The surface this binder covers on its target, an archaeal tRNA (cytidine(56)-2'-O)-methyltransferase, is a patchwork of short helical stretches, loops and a strand, with hydrophobic side chains lying among polar and charged ones. The binder is a nanobody, whose three variable loops are called CDR1, CDR2 and CDR3. All structures here are models, and each effect on binding is calculated rather than measured.

Target sequence: MRIEVLRLGHRFARDKRISTHLGLVSRAFGADKLVMDVHDPHVEDSIQQVVSEWGGSFTVSSTIDWRKYIRDFDGDSIHLTMYGININKAPELALSGNRDKLVVLGGKKVPSEVYQLADYNIAVGNQPHSEVAALAVYLDRLYKGLELDKEFGGGKKIIPQEHGKRVEG

Starting binder sequence: QVQLVESGGGLVQPGGSLRLSCAASGSISSMLRVGWYRQAPGEQRESVASMKRSGRTNYADSVKGRFTISRDNAKNTVALQMNSLKPEDTAVYYCHAYSVEGESASLYWGQGTQVTVSS

Modelled complex:
Amino acid sequence: MRIEVLRLGHRFARDKRISTHLGLVSRAFGADKLVMDVHDPHVEDSIQQVVSEWGGSFTVSSTIDWRKYIRDFDGDSIHLTMYGININKAPELALSGNRDKLVVLGGKKVPSEVYQLADYNIAVGNQPHSEVAALAVYLDRLYKGLELDKEFGGGKKIIPQEHGKRVEG
Amino acid sequence: QVQLVESGGGLVQPGGSLRLSCAASGSISSMLRVGWYRQAPGEQRESVASMKRSGRTNYADSVKGRFTISRDNAKNTVALQMNSLKPEDTAVYYCHAYSVEGESASLYWGQGTQVTVSS
């Protein structure tokens, strides 16, 4: 199962940190790719640097036509929005099958057209909160926690400690 | 606000065929996704077949090549043609629809129709 994350509404002046965090969370929680609706080389380079140091095959890119990207995606598109169907009430819509997933996220405002284009509109809780948290919880539910055991094979590796920090490489 | 009513279930021998039909009280052409789920006793409900508004279809691996979903917008119906039926296809089959008006999503289920495949 391949998982891609599409973030809409990236703003150059205000969103570099959150878009970078979304990339890092996507990678750490088992997604394969972040796609942004705006090309921001600073964000892409930051994420790529993490991949080069810590390993894995995660990629980051942009699209000039996000509507076509959603429409043409070979899989299920899941729009994460606090207005959606609660993930606990309809897990079969959000978490079912072995089909590829396109997880669609927005910034402060996404066009209402996204609600029509996505296959499902799903809430990780029907409360305002961070899109980063929504993504992490969704991915963890989709993989049932097994993504947290993934080995990335990079030059740097965390060695878990009961006390202190240890990094090899 | 939208009611879904299944028909066409019944008892059939292995290798037989059935056609399920789902009549909707609202417009099926406006639904983002329509489909069929099934649930066998003691099992979780699973997707069998679905169709997007675009006409793009998806099937569970266990039914691929044997089952065909279709939609008739003029008659406001969704159908599931089930060929080469096996005992493991025995379940309650549910019609399902998903719609969005503005930013408000709605989920609809039928009451289900029993399909029993037994020698």
């Amino acid at each position: 199962m391949r998982i891609e994350v599409l973030r809409l509404g990236h703003r150059f002046a205000r969103d570099k940190r959150i878009s970078t965090h979304l990339g890092l969370v996507s990678r750490a929680f088992g997604a394969d790719k972040l796609v942004m609706d705006v090309h921001d080389p600073h964000v892409e380079d930051s994420i790529q640097q993490v991949v080069s140091e810590w390993g894995g095959s995660f990629t980051v890119s942009s699209t000039i036509d996000w509507r076509k990207y959603i429409r043409d995606f070979d899989g299920d598109s899941i729009h994460l929005t606090m207005y959606g169907i609660n993930i606990n009430k309809a897990p079969e819509l959000a978490l079912s099958g072995n089909r590829d997933k396109l997880v669609v996220l927005g910034g402060k405002k996404v066009p209402s057209e996204v609600y029509q284009l996505a296959d499902y509109n799903i809430a990780v809780g029907n409360q305002p909160h961070s899109e980063v948290a929504a993504l992490a919880v969704y991915l963890d539910r989709l993989y049932k926690g097994l993504e947290l055991d993934k080995e990335f094979g990079g030059g740097k590796k965390i060695i878990p400690q009961e006390h202190g920090k240890r990094v090899e490489g | 606000q939208v009611q879904l009513v299944e028909s066409g279930g019944g008892l059939v021998q292995p290798g037989g065929s059935l056609r399920l039909s789902c009549a909707a009280s609202g417009s099926i052409s406006s639904m983002l996704r329509v489909g069929w789920y099934r649930q066998a006793p003691g099992e979780q409900r699973e997707s069998v077949a679905s169709m997007k508004r675009s006409g793009r279809t998806n099937y569970a691996d266990s039914v691929k090549g044997r089952f065909t979903i279709s939609r008739d917008n003029a008659k406001n119906t969704v159908a599931l043609q089930m060929n080469s039926l096996k005992p493991e296809d025995t379940a309650v089959y549910y019609c399902h629809a998903y719609s969005v008006e503005g930013e408000s999503a709605s989920l609809y289920w039928g009451q289900g129709t029993q399909v029993t495949v037994s020698s």

Residues are numbered sequentially along each chain, not by an antibody scheme. Each candidate is made from, and compared with, the template, meaning the best design so far. Mutations are always in the binder.

The first candidate has glycine in place of Lys52, a CDR2 residue that forms a salt bridge with target Asp119. Following this mutation, the target is predicted to be bound less well than by the template. No reliable pose emerges, but glycine has no side chain to pair with the aspartate, which likely explains the loss.

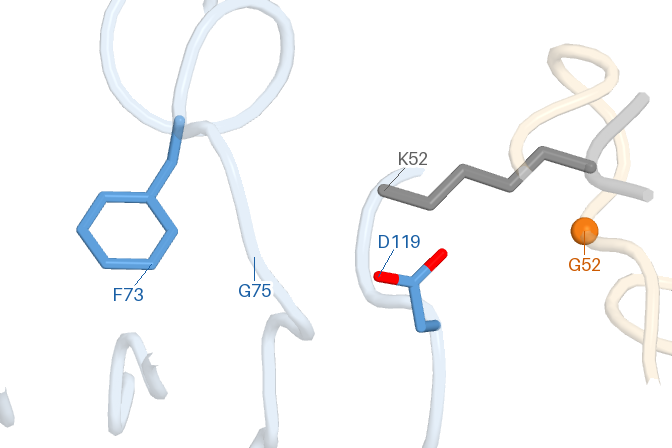
Glycine in place of Lys52 near target Asp119, with the old side chain gray, the new residue orange and target residues blue, as in all the close-ups. Dashes in these pictures mark polar contacts in a single prediction; the description keeps to bonds found in a majority of the models.

Arg33, in CDR1, also forms a salt bridge with target Asp119, hydrogen-bonds to target Tyr120 and packs against both. With alanine in place of Arg33, the modelled association seems to deteriorate sharply. The complex cannot be placed with confidence. A methyl group presumably supplies neither the reach nor the charge these contacts need.

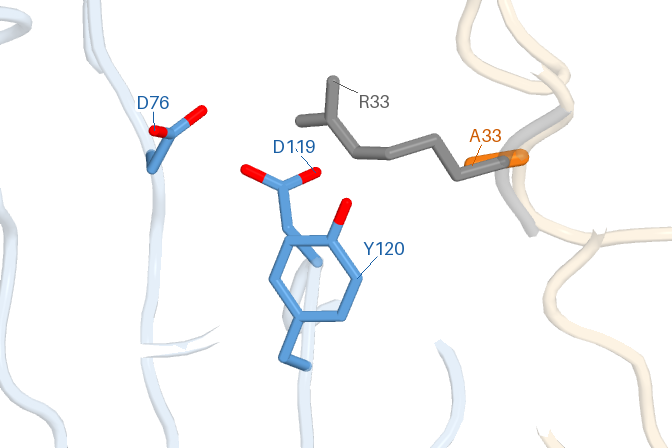
Alanine in place of Arg33, overlaid on the template's pose, with target Asp76, Asp119 and Tyr120.

Next come lysine in place of Arg33, tyrosine in place of Arg56 and isoleucine in place of Val100. Arg56, in CDR2, pairs with target Asp74, while Val100, in CDR3, rests on target Tyr115 and Gln116 and hydrogen-bonds to the latter through its backbone. What these mutations do, basically, is greatly reduce predicted binding, leaving the pose uncertain. Lysine keeps arginine's charge without its flat, hydrogen-bonding head, but any of the three could be responsible.

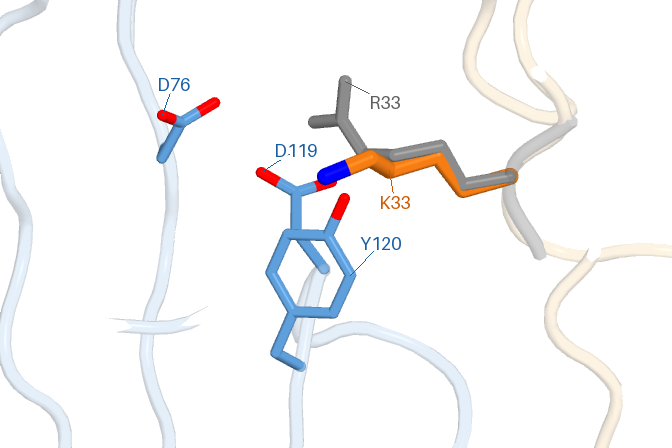
Lysine in place of Arg33, overlaid on the template's pose, with target Asp76, Asp119 and Tyr120.

Another candidate puts aspartate in place of both Leu32, which lies against target Gln116 from CDR1, and Lys52, the partner of target Asp119. Taken together, the two appear to strongly disfavor computed binding. There is no dependable pose to inspect, though trading a salt bridge for two negative charges near Asp119 would plausibly cause repulsion.

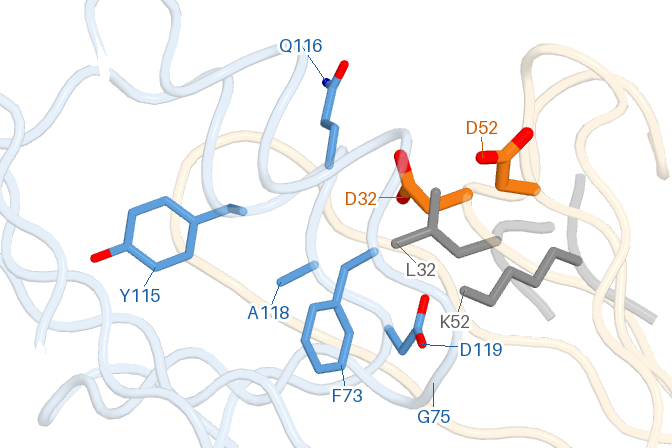
Aspartate in place of Leu32 and Lys52, with target Gln116, Asp119 and their neighbors.

Now consider aspartate in place of Asn58, leucine in place of Tyr98 and tyrosine in place of Glu103. Asn58, in CDR2, grazes target Arg99. In CDR3, Tyr98 packs against target Tyr120 and hydrogen-bonds to target Asn121, backbone included, while Glu103 rests on target Ser112 and Tyr115. Modelling this trio suggests much poorer binding, with no settled pose. Leucine's side chain cannot form hydrogen bonds, making it a suspect, although its effect is not isolated.

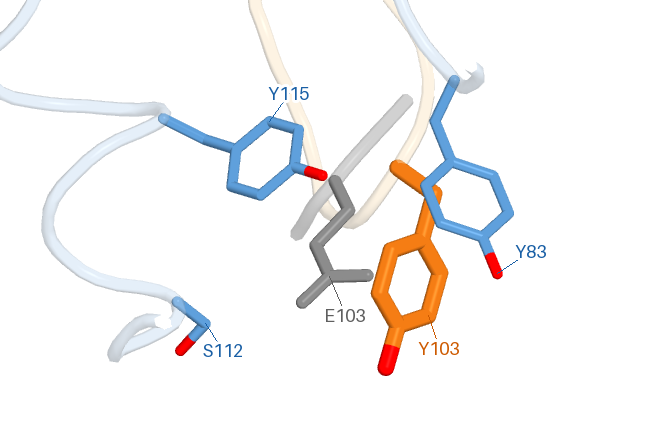
Tyrosine in place of Glu103, overlaid on the template's pose, with target Tyr83, Ser112 and Tyr115.

Arg53, in CDR2, hydrogen-bonds to target Gln116, and Gly102, in CDR3, brushes target Tyr115 and Gln116. If you put tyrosine in place of Arg53 and proline in place of Gly102, predicted binding goes far down. The binder's position becomes unclear. A lost hydrogen bond or a loop unable to accommodate proline could each explain it.

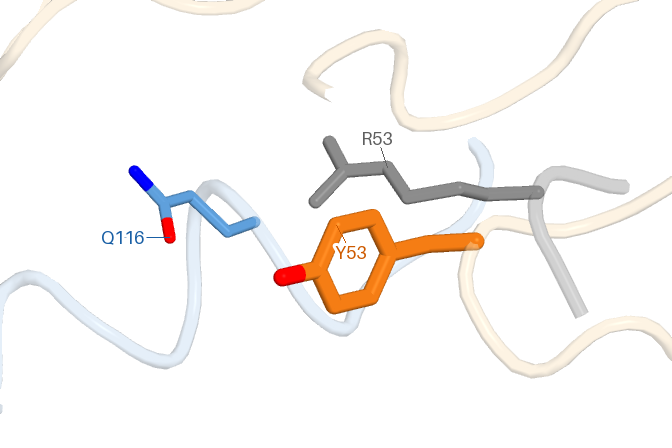
Tyrosine in place of Arg53, with target Gln116.

Tyrosine in place of Glu103, the residue against target Ser112 and Tyr115, now appears alone. Following this mutation, the target is expected to be bound about as well as by the template, which is retained. Tyrosine covers the same two residues, so the contact apparently needs no negative charge. This points to the mutations at 58 and 98 in the earlier trio.

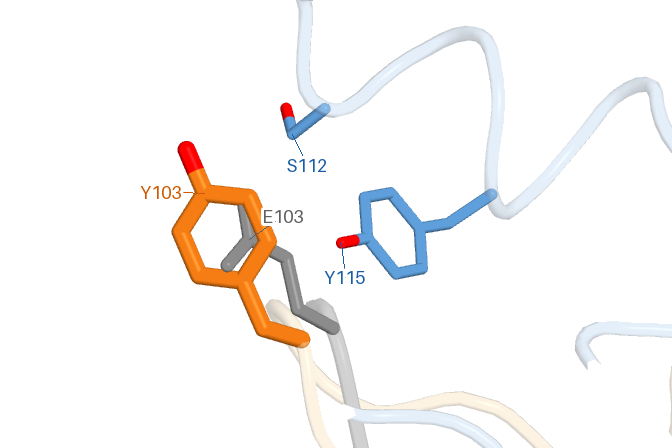
Tyrosine in place of Glu103, with target Ser112 and Tyr115.

Farther along CDR3, Ala105 sits against Ile85 in a target loop. With proline in place of Ala105, the predicted association seems to improve greatly, and this candidate becomes the template. Proline keeps that contact and adds target Gly84 and Asn121. Its ring probably fills the space better while steadying CDR3.

The interface also shifts elsewhere. Framework Ser47 gains a backbone hydrogen bond to target Glu92, and both Ser47 and Arg33 now pack against target Leu93. Arg33 stops packing on target Asp119, and the binder's Leu107 leaves Leu93.

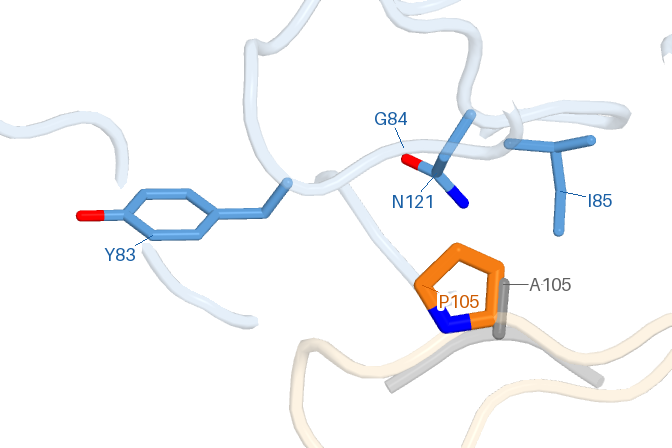
Proline in place of Ala105, with target Tyr83, Gly84, Ile85 and Asn121.

The next candidate has alanine in place of Ser50, alanine in place of Pro105 and arginine in place of Ser106. Pro105 makes the contacts just described, while Ser50 in CDR2 skims target Leu93 and Ser106 in CDR3 skims target Ile85. What this set does, basically, is cut predicted binding severely. No trustworthy pose results. Giving up the proline probably contributes, given its effect alone, but the other mutations may add to the cost.

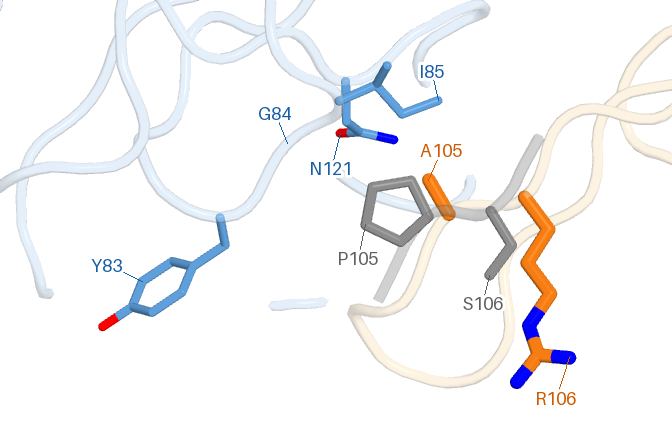
Alanine in place of Pro105 and arginine in place of Ser106, with target Tyr83, Gly84, Ile85 and Asn121.

Histidine in place of Tyr98, which contacts target Tyr120 and Asn121, is then combined with glutamine in place of Glu103, beside target Ser112 and Tyr115. Taken as a pair, they appear to heavily disfavor modelled binding, and the pose is unresolved. Since position 103 has tolerated a bigger change, the likelier cause is that histidine falls short of tyrosine's reach.

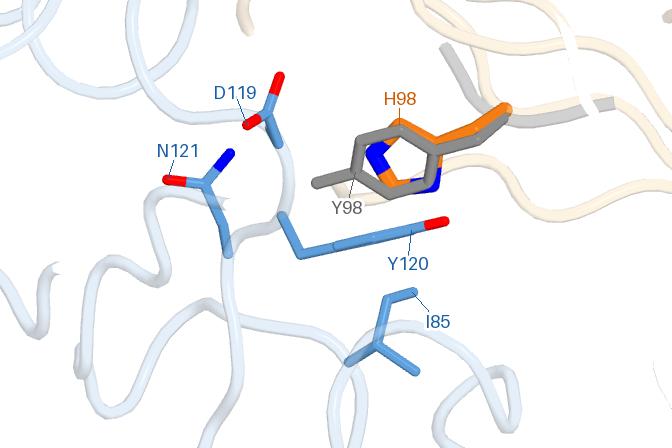
Histidine in place of Tyr98, overlaid on the template's pose, with target Ile85, Tyr120 and Asn121.

In the current template, Asn58 packs against target Arg99, and Glu101 in CDR3 only grazes target Gln116. Modelling leucine in place of Asn58 with valine in place of Glu101 suggests better binding, and both mutations enter the template. Leu58 spans target Arg99 and Leu93, whereas Val101 makes no lasting contact. Arg33 gives up packing on target Tyr120 and a salt bridge it had with target Asp76. Extra hydrophobic contact at Leu93 is a reasonable explanation, though neither mutation is tested alone.

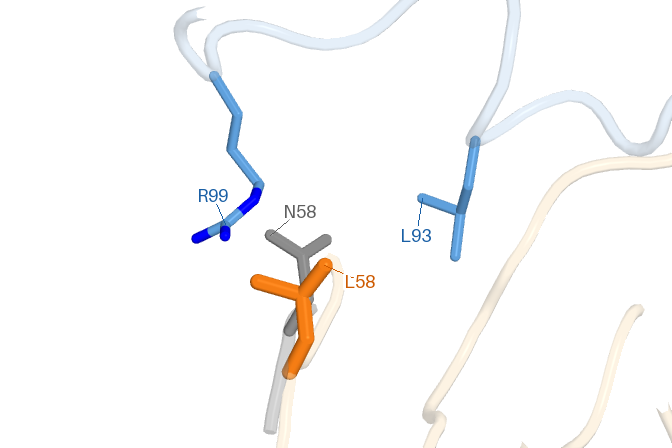
Leucine in place of Asn58, with target Leu93 and Arg99.

In CDR3, Ser106 lightly touches target Ile85, and Leu107 now nestles against target Ile85 and Pro91. If you put asparagine in place of Ser106 and phenylalanine in place of Leu107, computed binding drops steeply. Without a credible pose the cause stays open, but larger side chains may crowd this spot.

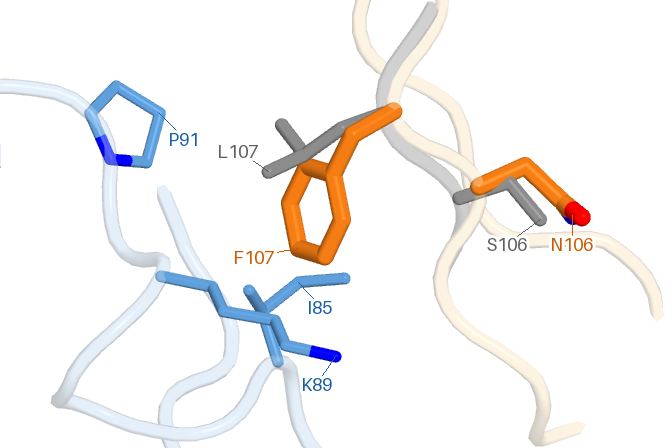
Phenylalanine in place of Leu107 and asparagine in place of Ser106, overlaid on the template's pose, with target Ile85, Lys89 and Pro91.

His96, at the base of CDR3, makes only glancing contact with target Pro91. Following the introduction of methionine in place of His96, the target is predicted to be bound less well than by the template. Methionine brushes target Leu93 instead. Framework Tyr37 gains packing on target Glu92 and Leu93, and Arg33 on target Tyr120, but Ser47 loses its backbone hydrogen bond to Glu92, and both Ser47 and Leu58 lose hold of Leu93. That exchange seems unfavorable, so even a light contact may help position its neighbors.

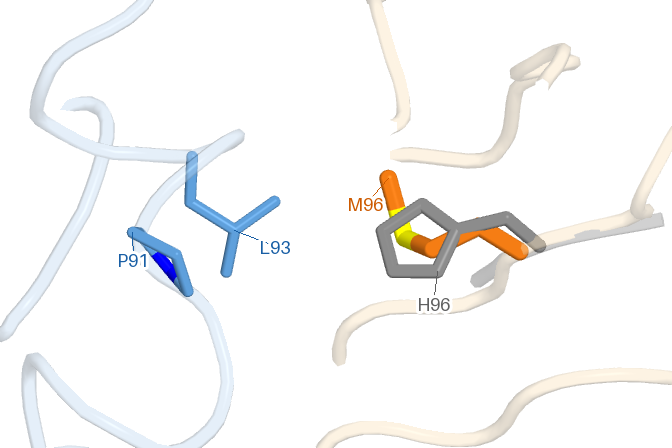
Methionine in place of His96, with target Pro91 and Leu93.

Another candidate carries phenylalanine in place of Leu32, asparagine in place of Tyr98 and threonine in place of Glu103. Leu32 now lies loosely by target Tyr115, Gln116 and Ala118, while Tyr98 still meets target Tyr120 and Asn121, and Glu103 target Ser112 and Tyr115. With these mutations, the computed association seems to deteriorate markedly, and no pose is convincing. Losing the long aromatic side chain at 98 is again a possible cause.

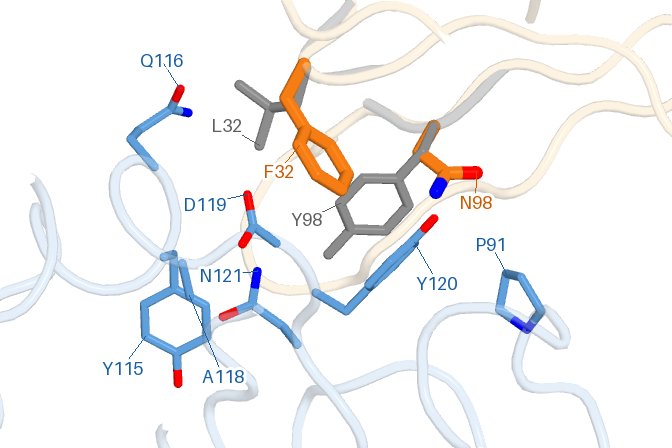
Asparagine in place of Tyr98 and phenylalanine in place of Leu32, overlaid on the template's pose, with target Gln116, Tyr120, Asn121 and their neighbors.

Next are serine in place of Arg33, proline in place of Arg53 and aspartate in place of Tyr98. Arg33 engages target Leu93, Asp119 and Tyr120, Arg53 now just skims target Gln116, and Tyr98 holds target Tyr120 and Asn121. What the three do, basically, is sharply reduce predicted binding. The binder adopts a different pose, with Ser33 grazing target Leu93 and Tyr120, Pro53 against Tyr120, and Asp98 against target Pro91 and Leu93. Losing the polar links of both Arg33 and Tyr98 probably frees it to shift.

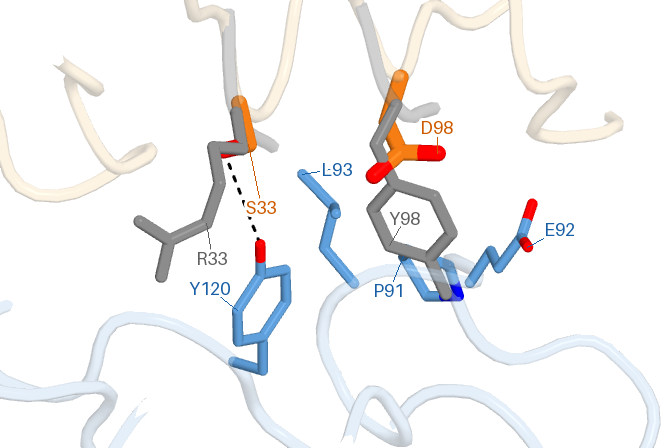
Aspartate in place of Tyr98 and serine in place of Arg33, with the template overlaid on the candidate's pose, near target Pro91, Glu92, Leu93 and Tyr120.

Now take lysine in place of Leu32, threonine in place of Ser50 and asparagine in place of Ser54. Leu32 loosely borders target Tyr115, Gln116 and Ala118, Ser50 skims target Leu93, and Ser54, in CDR2, has no stable contact. Taken together, these appear to favor predicted binding, and all three join the template.

Lys32 hydrogen-bonds to the backbone of target Gln116 and Ala118 and packs against target Asp119, Thr50 packs on Leu93, and Asn54 remains unengaged. Ser47 adds a hydrogen bond to target Glu92, Gly102 gains a backbone one to Gln116, and His96 settles on target Pro91. Lysine's amine likely suits the backbone carbonyls at this helix end, and threonine's methyl group suits the leucine, but their shares cannot be separated.

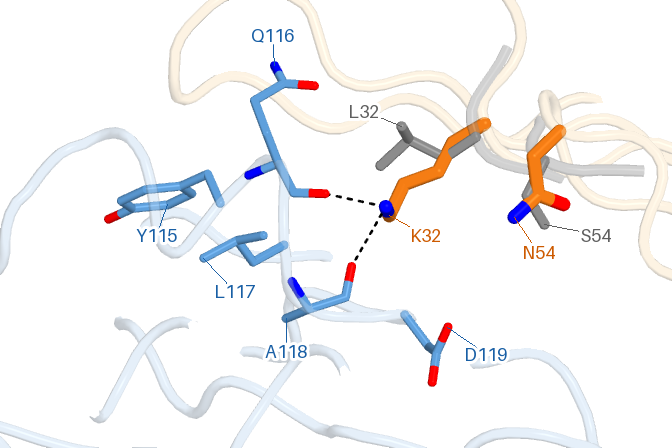
Lysine in place of Leu32 and asparagine in place of Ser54, with target Gln116, Ala118, Asp119 and their neighbors.

A further candidate has tryptophan in place of Tyr98, isoleucine in place of Pro105 and arginine in place of Ser106. The old residues respectively hold target Tyr120 and Asn121, fit against target Gly84, Ile85 and Asn121, and brush Ile85. Modelling this combination suggests far poorer binding. No clear pose is found, but three bulkier side chains may overfill the site while sacrificing tyrosine's hydroxyl and proline's rigidity.

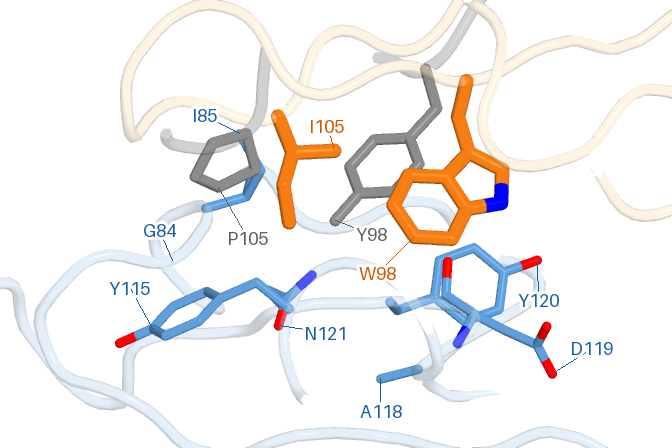
Tryptophan in place of Tyr98 and isoleucine in place of Pro105, with target Gly84, Ile85, Tyr120, Asn121 and their neighbors.

The best design overall is therefore the template carrying Lys32, Thr50, Asn54, Leu58, Val101 and Pro105. It is predicted to bind far better than the starting nanobody, and its interface is modelled with confidence.

Final binder sequence: QVQLVESGGGLVQPGGSLRLSCAASGSISSMKRVGWYRQAPGEQRESVATMKRNGRTLYADSVKGRFTISRDNAKNTVALQMNSLKPEDTAVYYCHAYSVVGESPSLYWGQGTQVTVSS

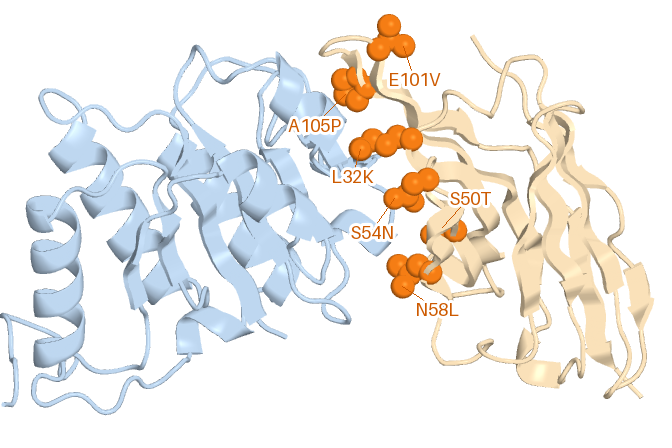
The whole final complex, with the target pale blue, the binder pale orange and side chains that differ from the start as orange spheres.

Against this target, the predictions favor long, positively charged side chains around its Asp119 and Tyr120: Lys52 for the salt bridge, Arg33 for the hydrogen bond to Tyr120 and, probably, Lys32 for the nearby backbone. They favor tyrosine at binder position 98, bridging target Tyr120 and Asn121. Every candidate replacing it fares much worse, although always with other mutations present.

Compact nonpolar packing is favored too. Proline at 105, the clearest single gain, fits against the target's Gly84 and Ile85, with the binder's Leu107 alongside. Thr50 and Leu58 help cover target Leu93, Ser47 hydrogen-bonds to target Glu92, and Val100 and Gly102 hold target Gln116 through their backbones. Position 103 accepts glutamate or tyrosine.

The predictions argue against stripping the side chains from binder positions 33 or 52 and against methionine at 96. Less directly, since the evidence comes from combined mutations, they also discourage acidic residues facing target Asp119 and added bulk at binder positions 105 to 107.